# Reshaping an antibody interface against an HPr family protein

The target was an HPr family phosphocarrier protein from a Lachnospiraceae bacterium.

Target sequence: MLKKTVTIGMANGLDANEIAVLVQKSCKYSASVHLQIGTKKVNAKSIMGMLNICEAKGTEITLICDGSDEEKALNDIAAYIESGK

Starting antibody Fv, with heavy (HC) and light (LC) chains each numbered sequentially: VH: EVKLVESGGGLVAPGGSLKLSCAASGFTVNKYLMSWVRQTPEKRLEWVAYIFNTEGFTYYPDTVKGRFTISRDNAKNTLYLQMSSLKSEDTAIYYCIRITYNSSYWGQGTTLTVSS VL: DVLMTQTPLSLPVSLGDQASISCRSSQTSLDDDVDDEFEWYLQKPGQSPKLLIYRASERASGVPDRFSGSGSGTDFTLKISRVEAEDLGVYYCFQALDLPFTFGGGTKLEIK

Here is the predicted structure of the unmutated complex.
């Protein structure tokens, strides 16, 4: 299990479009992928759960990846959250 | 006030094509997850298309994959469903939907009938 | 695909009765930490479906407190504590646990 604190760098934060991309990226990995914001923990593979996230640019969140490809998942997903690319 | 108005339904022969439109007001379509759901004559609800972002991250169940295409025109604030190779089982009321985790807005629907 | 099985198919009631509708999914959440992708919809005659319950138990805005949802895993229940005439129509359960998202077959709530 790997954890990393990331800062949302996307101009629009985590709105519907960015959430859709995050879910698709997360689903490519066998590792579990979660975002934690304060006490709230959300499965990043769940589009409906992720739509509950309305966080602006500059918000810090914790990315949690656990599984055989956890390092690849963490690196890819963290880079997307921080840059929107 | 959020409003979704579907149009473009009608009677089509099997194998035909049709494009549905959904005019949105009260919000901008590119800021939300948009989708199409259909209701069959037997009253079953079936989710047929999702659009996740402006770059065409879309999803289709196998029943319509390769035949249906969801798209949007942000300048017109309009969602589309292009349907081709239509079959009798595609006969339904088609609803345009704006989704969030705690709300969904449904239009009044437009009816497609596929009949020989 | 996740199969959603609703029972009963038709539920005749008298006004003021308690009503209970069951829904069973063919599989649980893909992730044991998140069990909240389950919804209930009501379609009144001549209208489009409207969201009643999200995350299995949360009432959508404007939904009266006589509606309650419960359950987890594969078994979910919608209860109406006192049925009113405006509650008549077809109720659908819905899962967003796995793609494609799927609805139950519907339960028609009607007056005896």
């Amino acid at each position: 299990m790997l954890k990393k604190t990331v800062t949302i760098g996307m101009a629009n934060g985590l709105d519907a479009n960015e959430i859709a991309v995050l879910v698709q990226k997360s689903c490519k990995y066998s590792a579990s992928v979660h975002l934690q914001i304060g006490t709230k923990k959300v499965n990043a593979k769940s589009i409906m759960g992720m739509l509950n996230i309305c966080e602006a640019k500059g918000t810090e969140i914790t990315l949690i990846c656990d599984g055989s490809d956890e390092e690849k998942a963490l690196n890819d997903i963290a880079a997307y959250i921080e840059s929107g690319k | 006030e959020v409003k979704l108005v579907e149009s473009g339904g009608g009677l089509v022969a099997p194998g035909g094509s049709l494009k549905l439109s959904c005019a949105a007001s009260g919000f901008t379509v590119n800021k939300y997850l948009m989708s199409w759901v259909r209701q069959t004559p037997e009253k079953r609800l079936e989710w047929v298309a999702y659009i996740f972002n402006t770059e065409g991250f879309t999803y289709y169940p196998d029943t319509v994959k390769g035949r249906f295409t969801i798209s949007r025109d942000n300048a017109k604030n309009t969602l589309y469903l292009q349907m081709s190779s239509l079959k009798s089982e595609d006969t339904a009321i088609y609803y345009c939907i704006r989704i969030t985790y705690n709300s969904s807005y449904w239009g009044q629907g437009t009816t497609l009938t596929v009949s020989s | 695909d996740v199969l959603m099985t609703q029972t009963p198919l038709s539920l005749p009631v008298s006004l003021g009765d308690q009503a209970s509708i069951s829904c069973r999914s063919s599989q649980t959440s893909l992730d044991d930490d998140v069990d909240d992708e389950f919804e209930w919809y009501l379609q009144k005659p001549g209208q489009s479906p409207k969201l009643l319950i999200y995350r299995a138990s949360e009432r959508a805005s404007g939904v009266p407190d006589r509606f309650s949802g419960s359950g987890s895993g594969t078994d979910f229940t919608l209860k109406i504590s006192r049925v009113e005439a405006e509650d008549l129509g077809v109720y659908y359960c819905f899962q967003a646990l796995d793609l494609p998202f799927t609805f139950g077959g519907g339960t028609k709530l009607e007056i005896k």

All structures and changes in binding described here were computed by a structure prediction model, not measured.

## The light-chain loops and CDR-H2

Trial 1, LC L30P + LC D98E, left predicted binding about the same as that of the starting design, which remained the reference, the best design so far. That design could not be placed reliably on the target, and in the variant neither Pro30 in CDR-L1 nor Glu98 in CDR-L3 made a consistent contact.

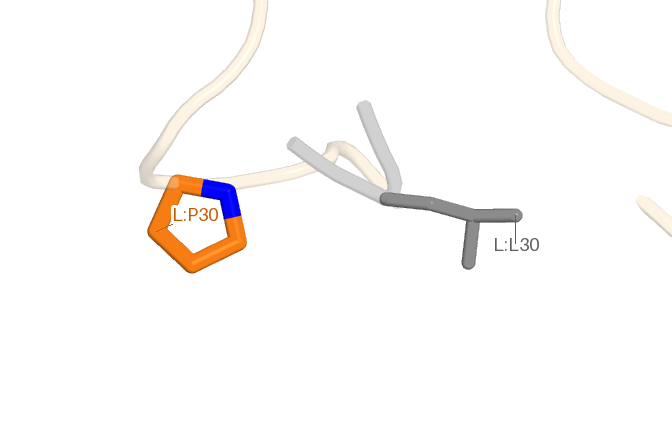
LC L30P is shown with the old side chain gray and the new one orange, and no target residue (blue in other close-ups) near enough to draw. Dashes in these pictures mark polar contacts in a single prediction; some don't hold up in repeat predictions, and the text doesn't count them.

In trial 2, HC F52L made little difference to the modelled interaction and was not kept. This CDR-H2 replacement traded an aromatic ring for a smaller aliphatic group, but the binding mode stayed uncertain.

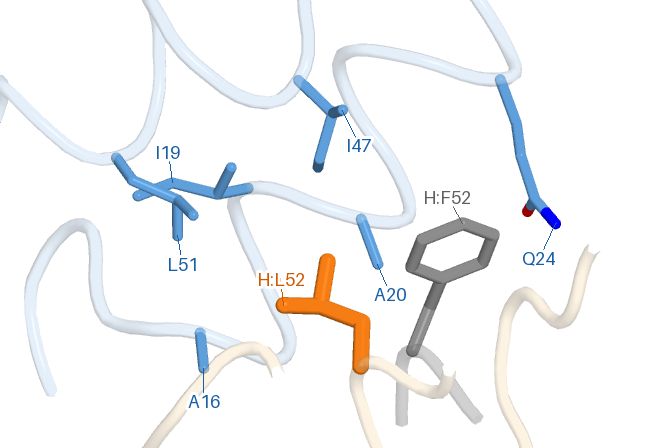
HC F52L is shown with target Ala16, Ile19, Ala20, Gln24, Ile47 and Leu51.

Trial 3, HC N53Y + HC F57Q + LC V34F, gave a poorer predicted binder. It added aromatic bulk in CDR-H2 and CDR-L1 while exchanging the HC Phe57 ring for a polar amide. With neither design reliably placed, contacts could not explain the loss.

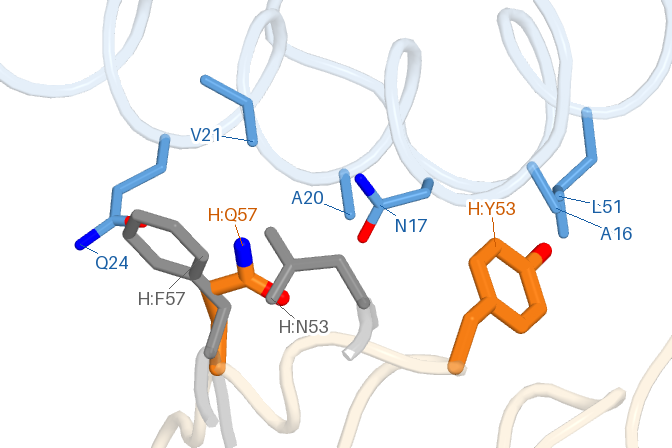
HC N53Y + HC F57Q are shown with target Ala16, Asn17, Ala20, Val21, Gln24 and Leu51.

With LC D32P + LC E58N + LC D98E in trial 4, the modelled interaction got stronger, and this variant became the reference. The antibody now had a defined position on the target, yet none of the new residues, one in each LC loop, touched it consistently. Proline may have stiffened CDR-L1, or shedding two negative charges may have helped, but no single replacement could be credited.

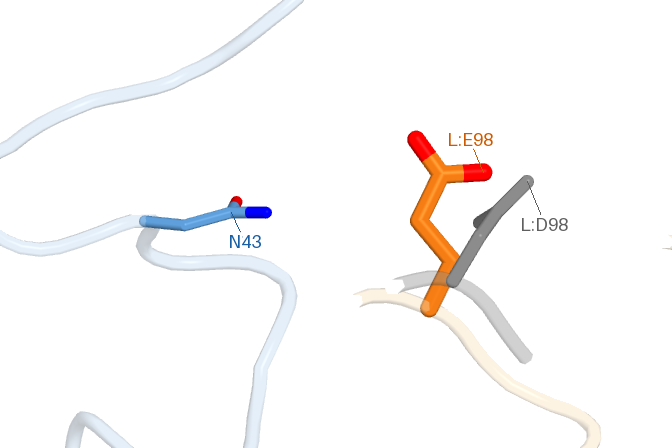
LC D98E is shown with target Asn43.

## Around target Ile47, Met48 and Leu51

Predicted binding was weaker in trial 5, which tested HC L33I + HC G56H + LC E37I. In the reference, HC Leu33 in CDR-H1 rested against target Leu51 and LC Glu37 in CDR-L1 against target Met48, while HC Gly56 had no regular partner. The variant lacked a dependable binding mode. Isoleucine branches close to the backbone and may have fitted either contact badly, though losing glycine's flexibility could also have mattered.

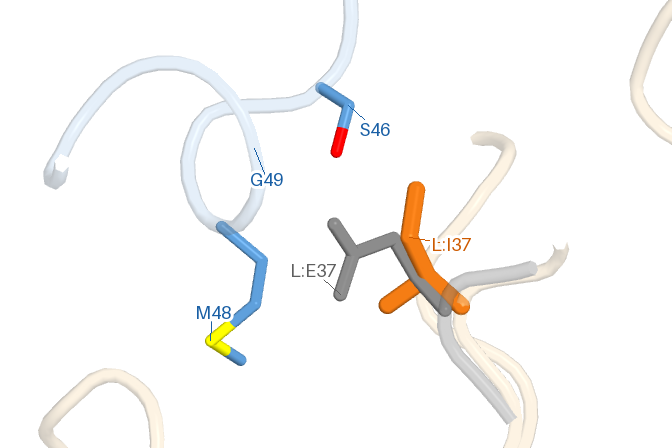
LC E37I is shown with target Ser46, Met48 and Gly49.

Trial 6, HC F52I + HC Y101A, produced a comparable predicted binder, so the reference stood. HC Ile52 met target Ala20, Ile47 and Leu51 as phenylalanine had, suggesting that this nonpolar patch did not require a ring. In CDR-H3, HC Tyr101 had lain against target Asn52, whereas alanine only grazed Met48 and Asn52.

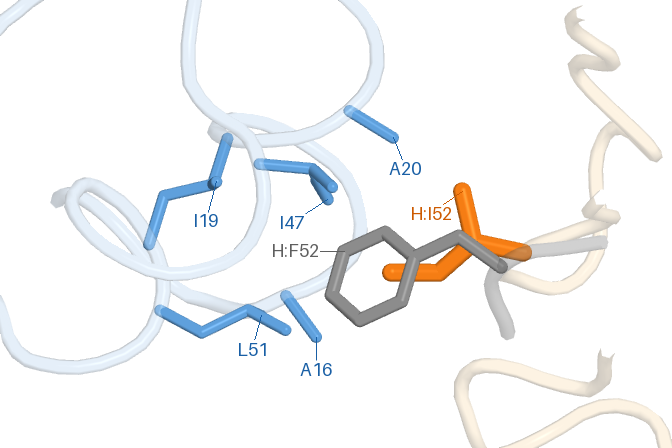
HC F52I is shown with target Ala16, Ile19, Ala20, Ile47 and Leu51.

HC L33I + LC F101L weakened the modelled interaction in trial 7. HC Leu33 had contacted target Leu51, and LC Phe101 in CDR-L3 had covered target Ile47 and Met48, but the variant could not be placed with confidence. Aromatic rings pair well with methionine, and leucine may have offered too little surface. However, HC L33I was also present in trial 5 and could have contributed to both losses.

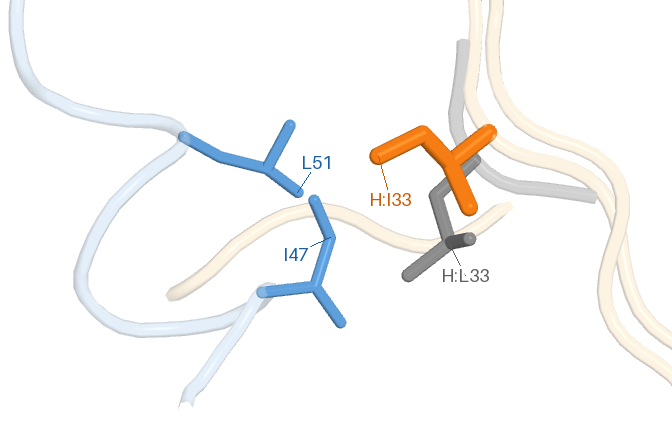
HC L33I is shown with target Ile47 and Leu51.

## CDR-H2 along the target helix from Ala16 to Gln24

Trial 8 tested HC F57N alone, and predicted binding was weaker. The phenyl ring had lain across target Ala20, Val21 and Gln24, on one face of a helix. With asparagine, the complex lost its defined arrangement, probably because a short polar amide could not cover that largely nonpolar surface.

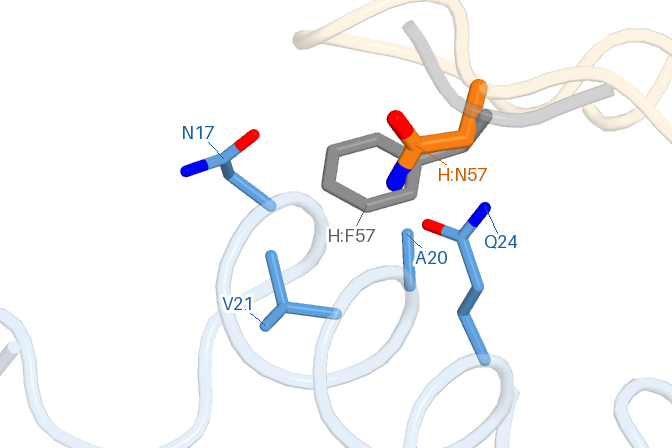
HC F57N is shown with target Asn17, Ala20, Val21 and Gln24.

The modelled interaction held steady with HC T54K in trial 9, and the replacement was not carried forward. Threonine had only brushed target Asn17, and lysine found no lasting partner. Elsewhere, HC Tyr101 gained contact with target Leu51 while LC Asp31 stopped packing against target Lys41, changes that may have offset each other.

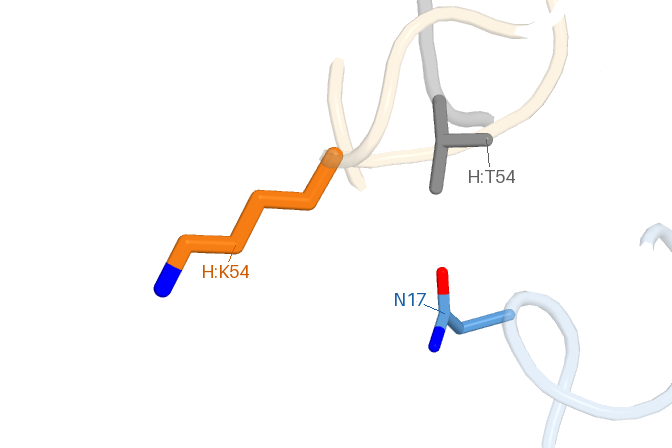
HC T54K is shown with target Asn17.

Trial 10, HC F57Y + LC D31S + LC A96I, yielded a poorer predicted binder with no clear placement. Tyrosine added a hydroxyl to the ring that had faced target Ala20, Val21 and Gln24. Serine removed the salt bridge from LC Asp31 to target Lys41. Isoleucine enlarged LC Ala96, which had nestled against target Met48 and hydrogen-bonded through its backbone to target Ser46. Any of these could have been costly.

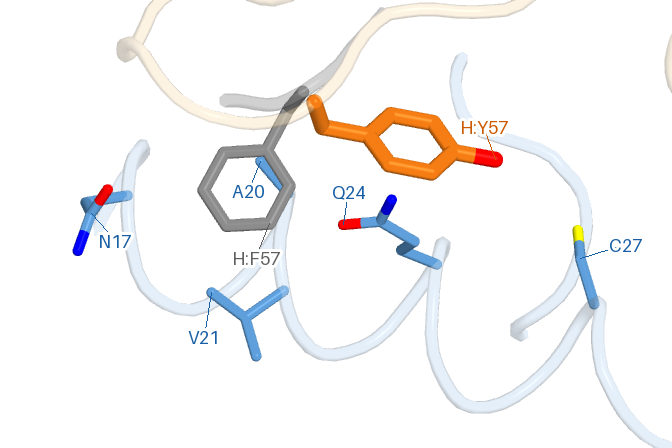
HC F57Y is shown with target Asn17, Ala20, Val21, Gln24 and Cys27.

In trial 11, HC N53P + LC V34L, the modelled interaction got weaker. HC Asn53 had skimmed target Ala16, Asn17 and Ala20, and LC Val34 had leaned on target Lys41. Proline may have forced an unsuitable bend in CDR-H2, or leucine may have crowded the lysine, but the variant's geometry was too uncertain to tell.

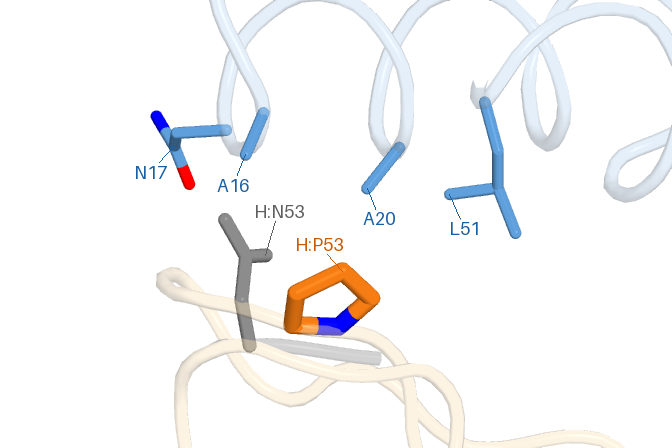
HC N53P is shown with target Ala16, Asn17, Ala20 and Leu51.

## The loops facing both target helices

Predicted binding was far weaker with HC I99L + LC F101K in trial 12. HC Ile99 in CDR-H3 and LC Phe101 had both pressed against target Met48, with the ring also reaching Ile47, and no reliable arrangement remained. Burying a charge beside these nonpolar residues would be expensive, which could explain a larger loss than with leucine in trial 7, although the accompanying replacements differed.

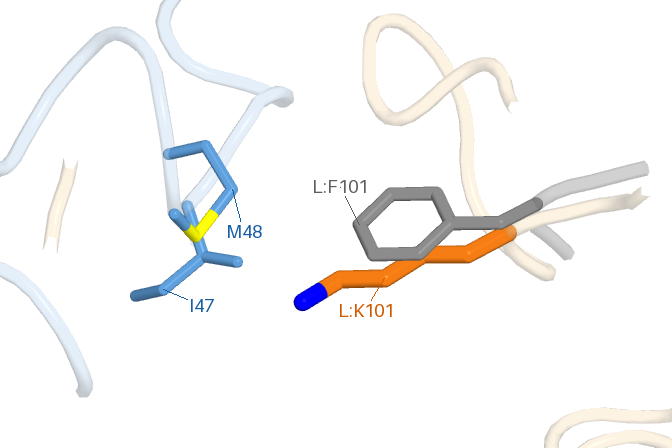
LC F101K is shown with target Ile47 and Met48.

Trial 13, HC N53E, was neither a better nor a poorer predicted binder, and the reference stayed. Glutamate sat more fully against target Ala16 and Asn17 than asparagine had. The added contact brought no evident benefit, perhaps because neither residue offered a complementary charge.

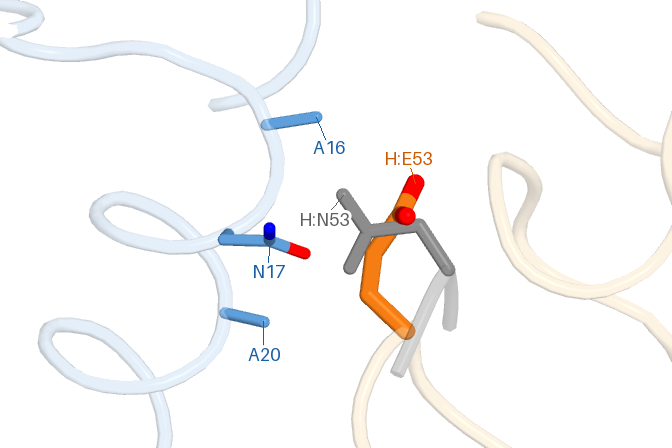
HC N53E is shown with target Ala16, Asn17 and Ala20.

HC Y101P, in trial 14, left predicted binding essentially unchanged and was set aside. Proline preserved tyrosine's contact with target Asn52 and also reached Leu51. Together with the alanine in trial 6, this suggested that the large ring was dispensable here.

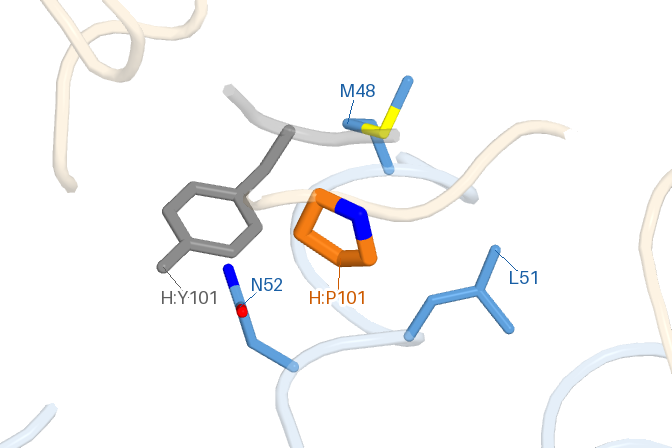
HC Y101P is shown with target Met48, Leu51 and Asn52.

Trial 15 combined HC L33H + LC D33G and gave a much poorer predicted binder, with no settled position on the target. HC Leu33 had made a nonpolar contact with target Leu51, whereas LC Asp33 had scarcely reached target Lys41. A polar imidazole facing leucine was a plausible cause, though glycine could also have loosened CDR-L1.

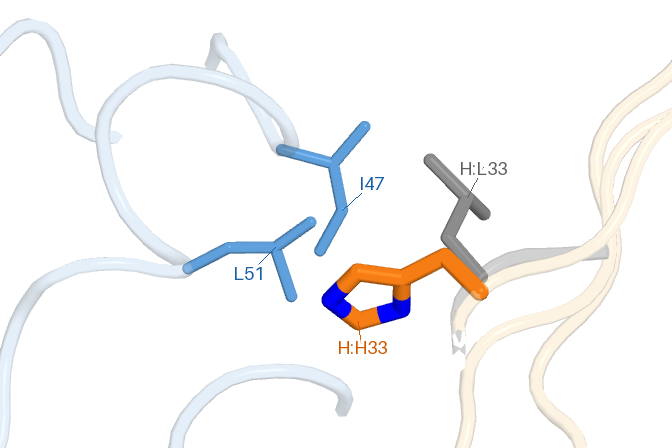
HC L33H is shown with target Ile47 and Leu51.

## Near target Asn17 and Asn52

In trial 16, HC N53G strengthened the modelled interaction and was carried into the reference. Like asparagine, glycine made only glancing contact with target Ala16, Asn17 and Ala20, so its own contacts did not explain the gain. Glycine allows backbone angles that other residues resist, and it may have let CDR-H2 settle more comfortably against the helix.

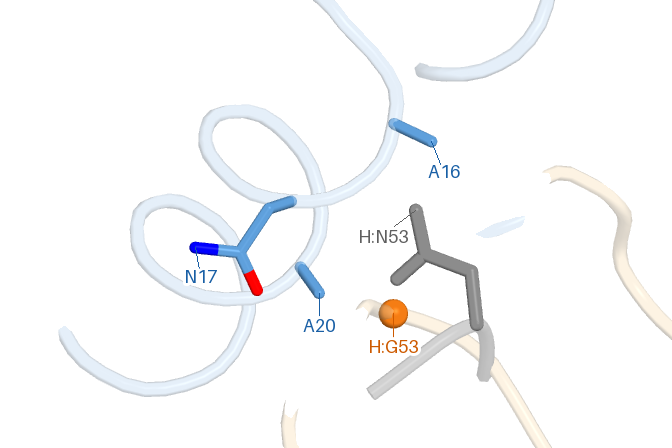
HC N53G is shown with target Ala16, Asn17 and Ala20.

Trial 17, HC F52V + HC T54N, gave a better predicted binder, which became the reference. HC Phe52 had by then contacted target Ala16, Ile19, Ala20, Ile47 and Leu51, of which valine retained Ala20 and Ile47. Where threonine had hardly met target Asn17, HC Asn54 packed against it and formed a hydrogen bond through its own backbone. The smaller valine may have let the loop approach, but neither replacement was tested alone.

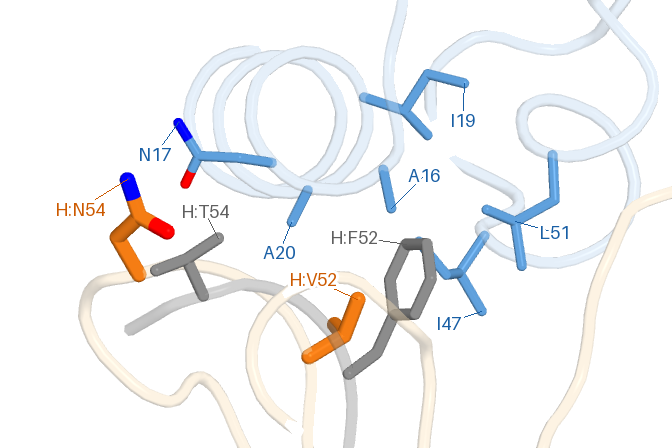
HC F52V + HC T54N are shown with target Ala16, Asn17, Ile19, Ala20, Ile47 and Leu51.

With HC Y101S + LC L99T in trial 18, predicted binding was weaker. Serine kept tyrosine's contact with target Asn52 and added a hydrogen bond, while LC position 99 had no consistent partner before or after. Elsewhere, LC Phe101 gained target Ile47, and LC Arg55 moved away from the like charge of target Lys40. However, that arginine also lost target Asn52, and HC Val52 lost target Ala20. The lost packing may have outweighed the gains.

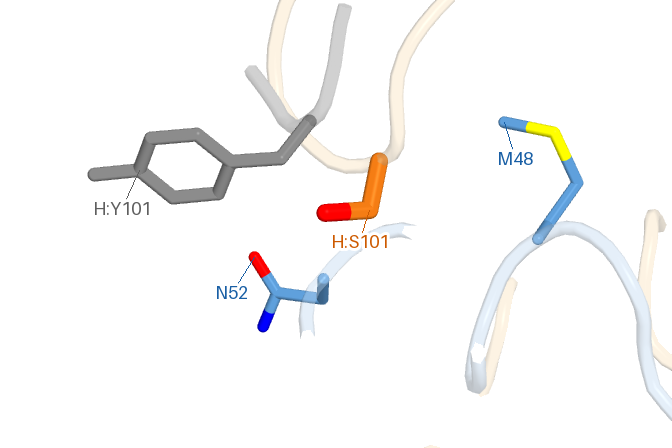
HC Y101S is shown with target Met48 and Asn52.

## The whole interface

The best design came from trial 17 and carried HC F52V + HC N53G + HC T54N with LC D32P + LC E58N + LC D98E. Its predicted binding was far stronger than the starting design's, although the interface was modelled with only moderate confidence.

Final design: VH: EVKLVESGGGLVAPGGSLKLSCAASGFTVNKYLMSWVRQTPEKRLEWVAYIVGNEGFTYYPDTVKGRFTISRDNAKNTLYLQMSSLKSEDTAIYYCIRITYNSSYWGQGTTLTVSS VL: DVLMTQTPLSLPVSLGDQASISCRSSQTSLDPDVDDEFEWYLQKPGQSPKLLIYRASNRASGVPDRFSGSGSGTDFTLKISRVEAEDLGVYYCFQALELPFTFGGGTKLEIK

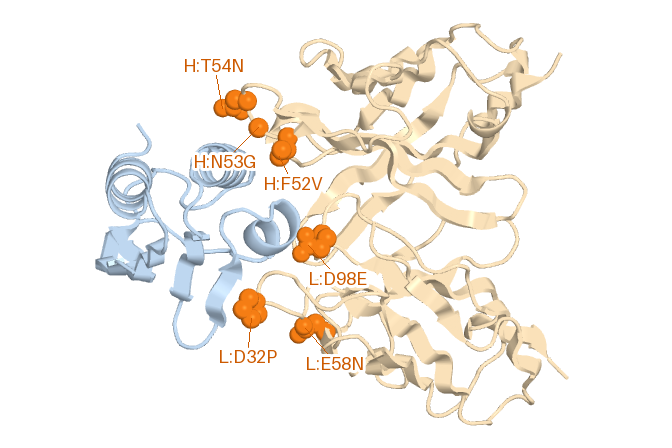
The final complex is shown with the target pale blue, the binder pale orange and the side chains that differ from the start as orange spheres.

The predictions favored nonpolar cover for target Ile47, Met48 and Leu51. HC Leu33, Tyr50 and Val52 gathered around Ile47, with Leu33 also reaching Leu51, while HC Ile99, LC Ala96 and LC Phe101 surrounded Met48. Beside this patch, LC Glu37 supplied hydrogen bonds to target Ser46 and the backbone of Gly49.

Along the other helix, the models preferred phenylalanine at HC 57, lying over target Ala20, Val21 and Gln24. They also favored glycine at HC 53, and a small hydrophobic residue at HC 52 paired with asparagine at HC 54, next to target Asn17. HC 101 tolerated tyrosine, proline or, in combination, alanine. The three retained LC replacements helped as a group, apparently indirectly.

The clearest thing to avoid was a small polar residue at HC 57. Combined replacements also argued against polar or charged residues at HC 33 and LC 101 and, less firmly, against reshaping the nonpolar side chains there. Extra contact or a new hydrogen bond did not by itself ensure stronger predicted binding.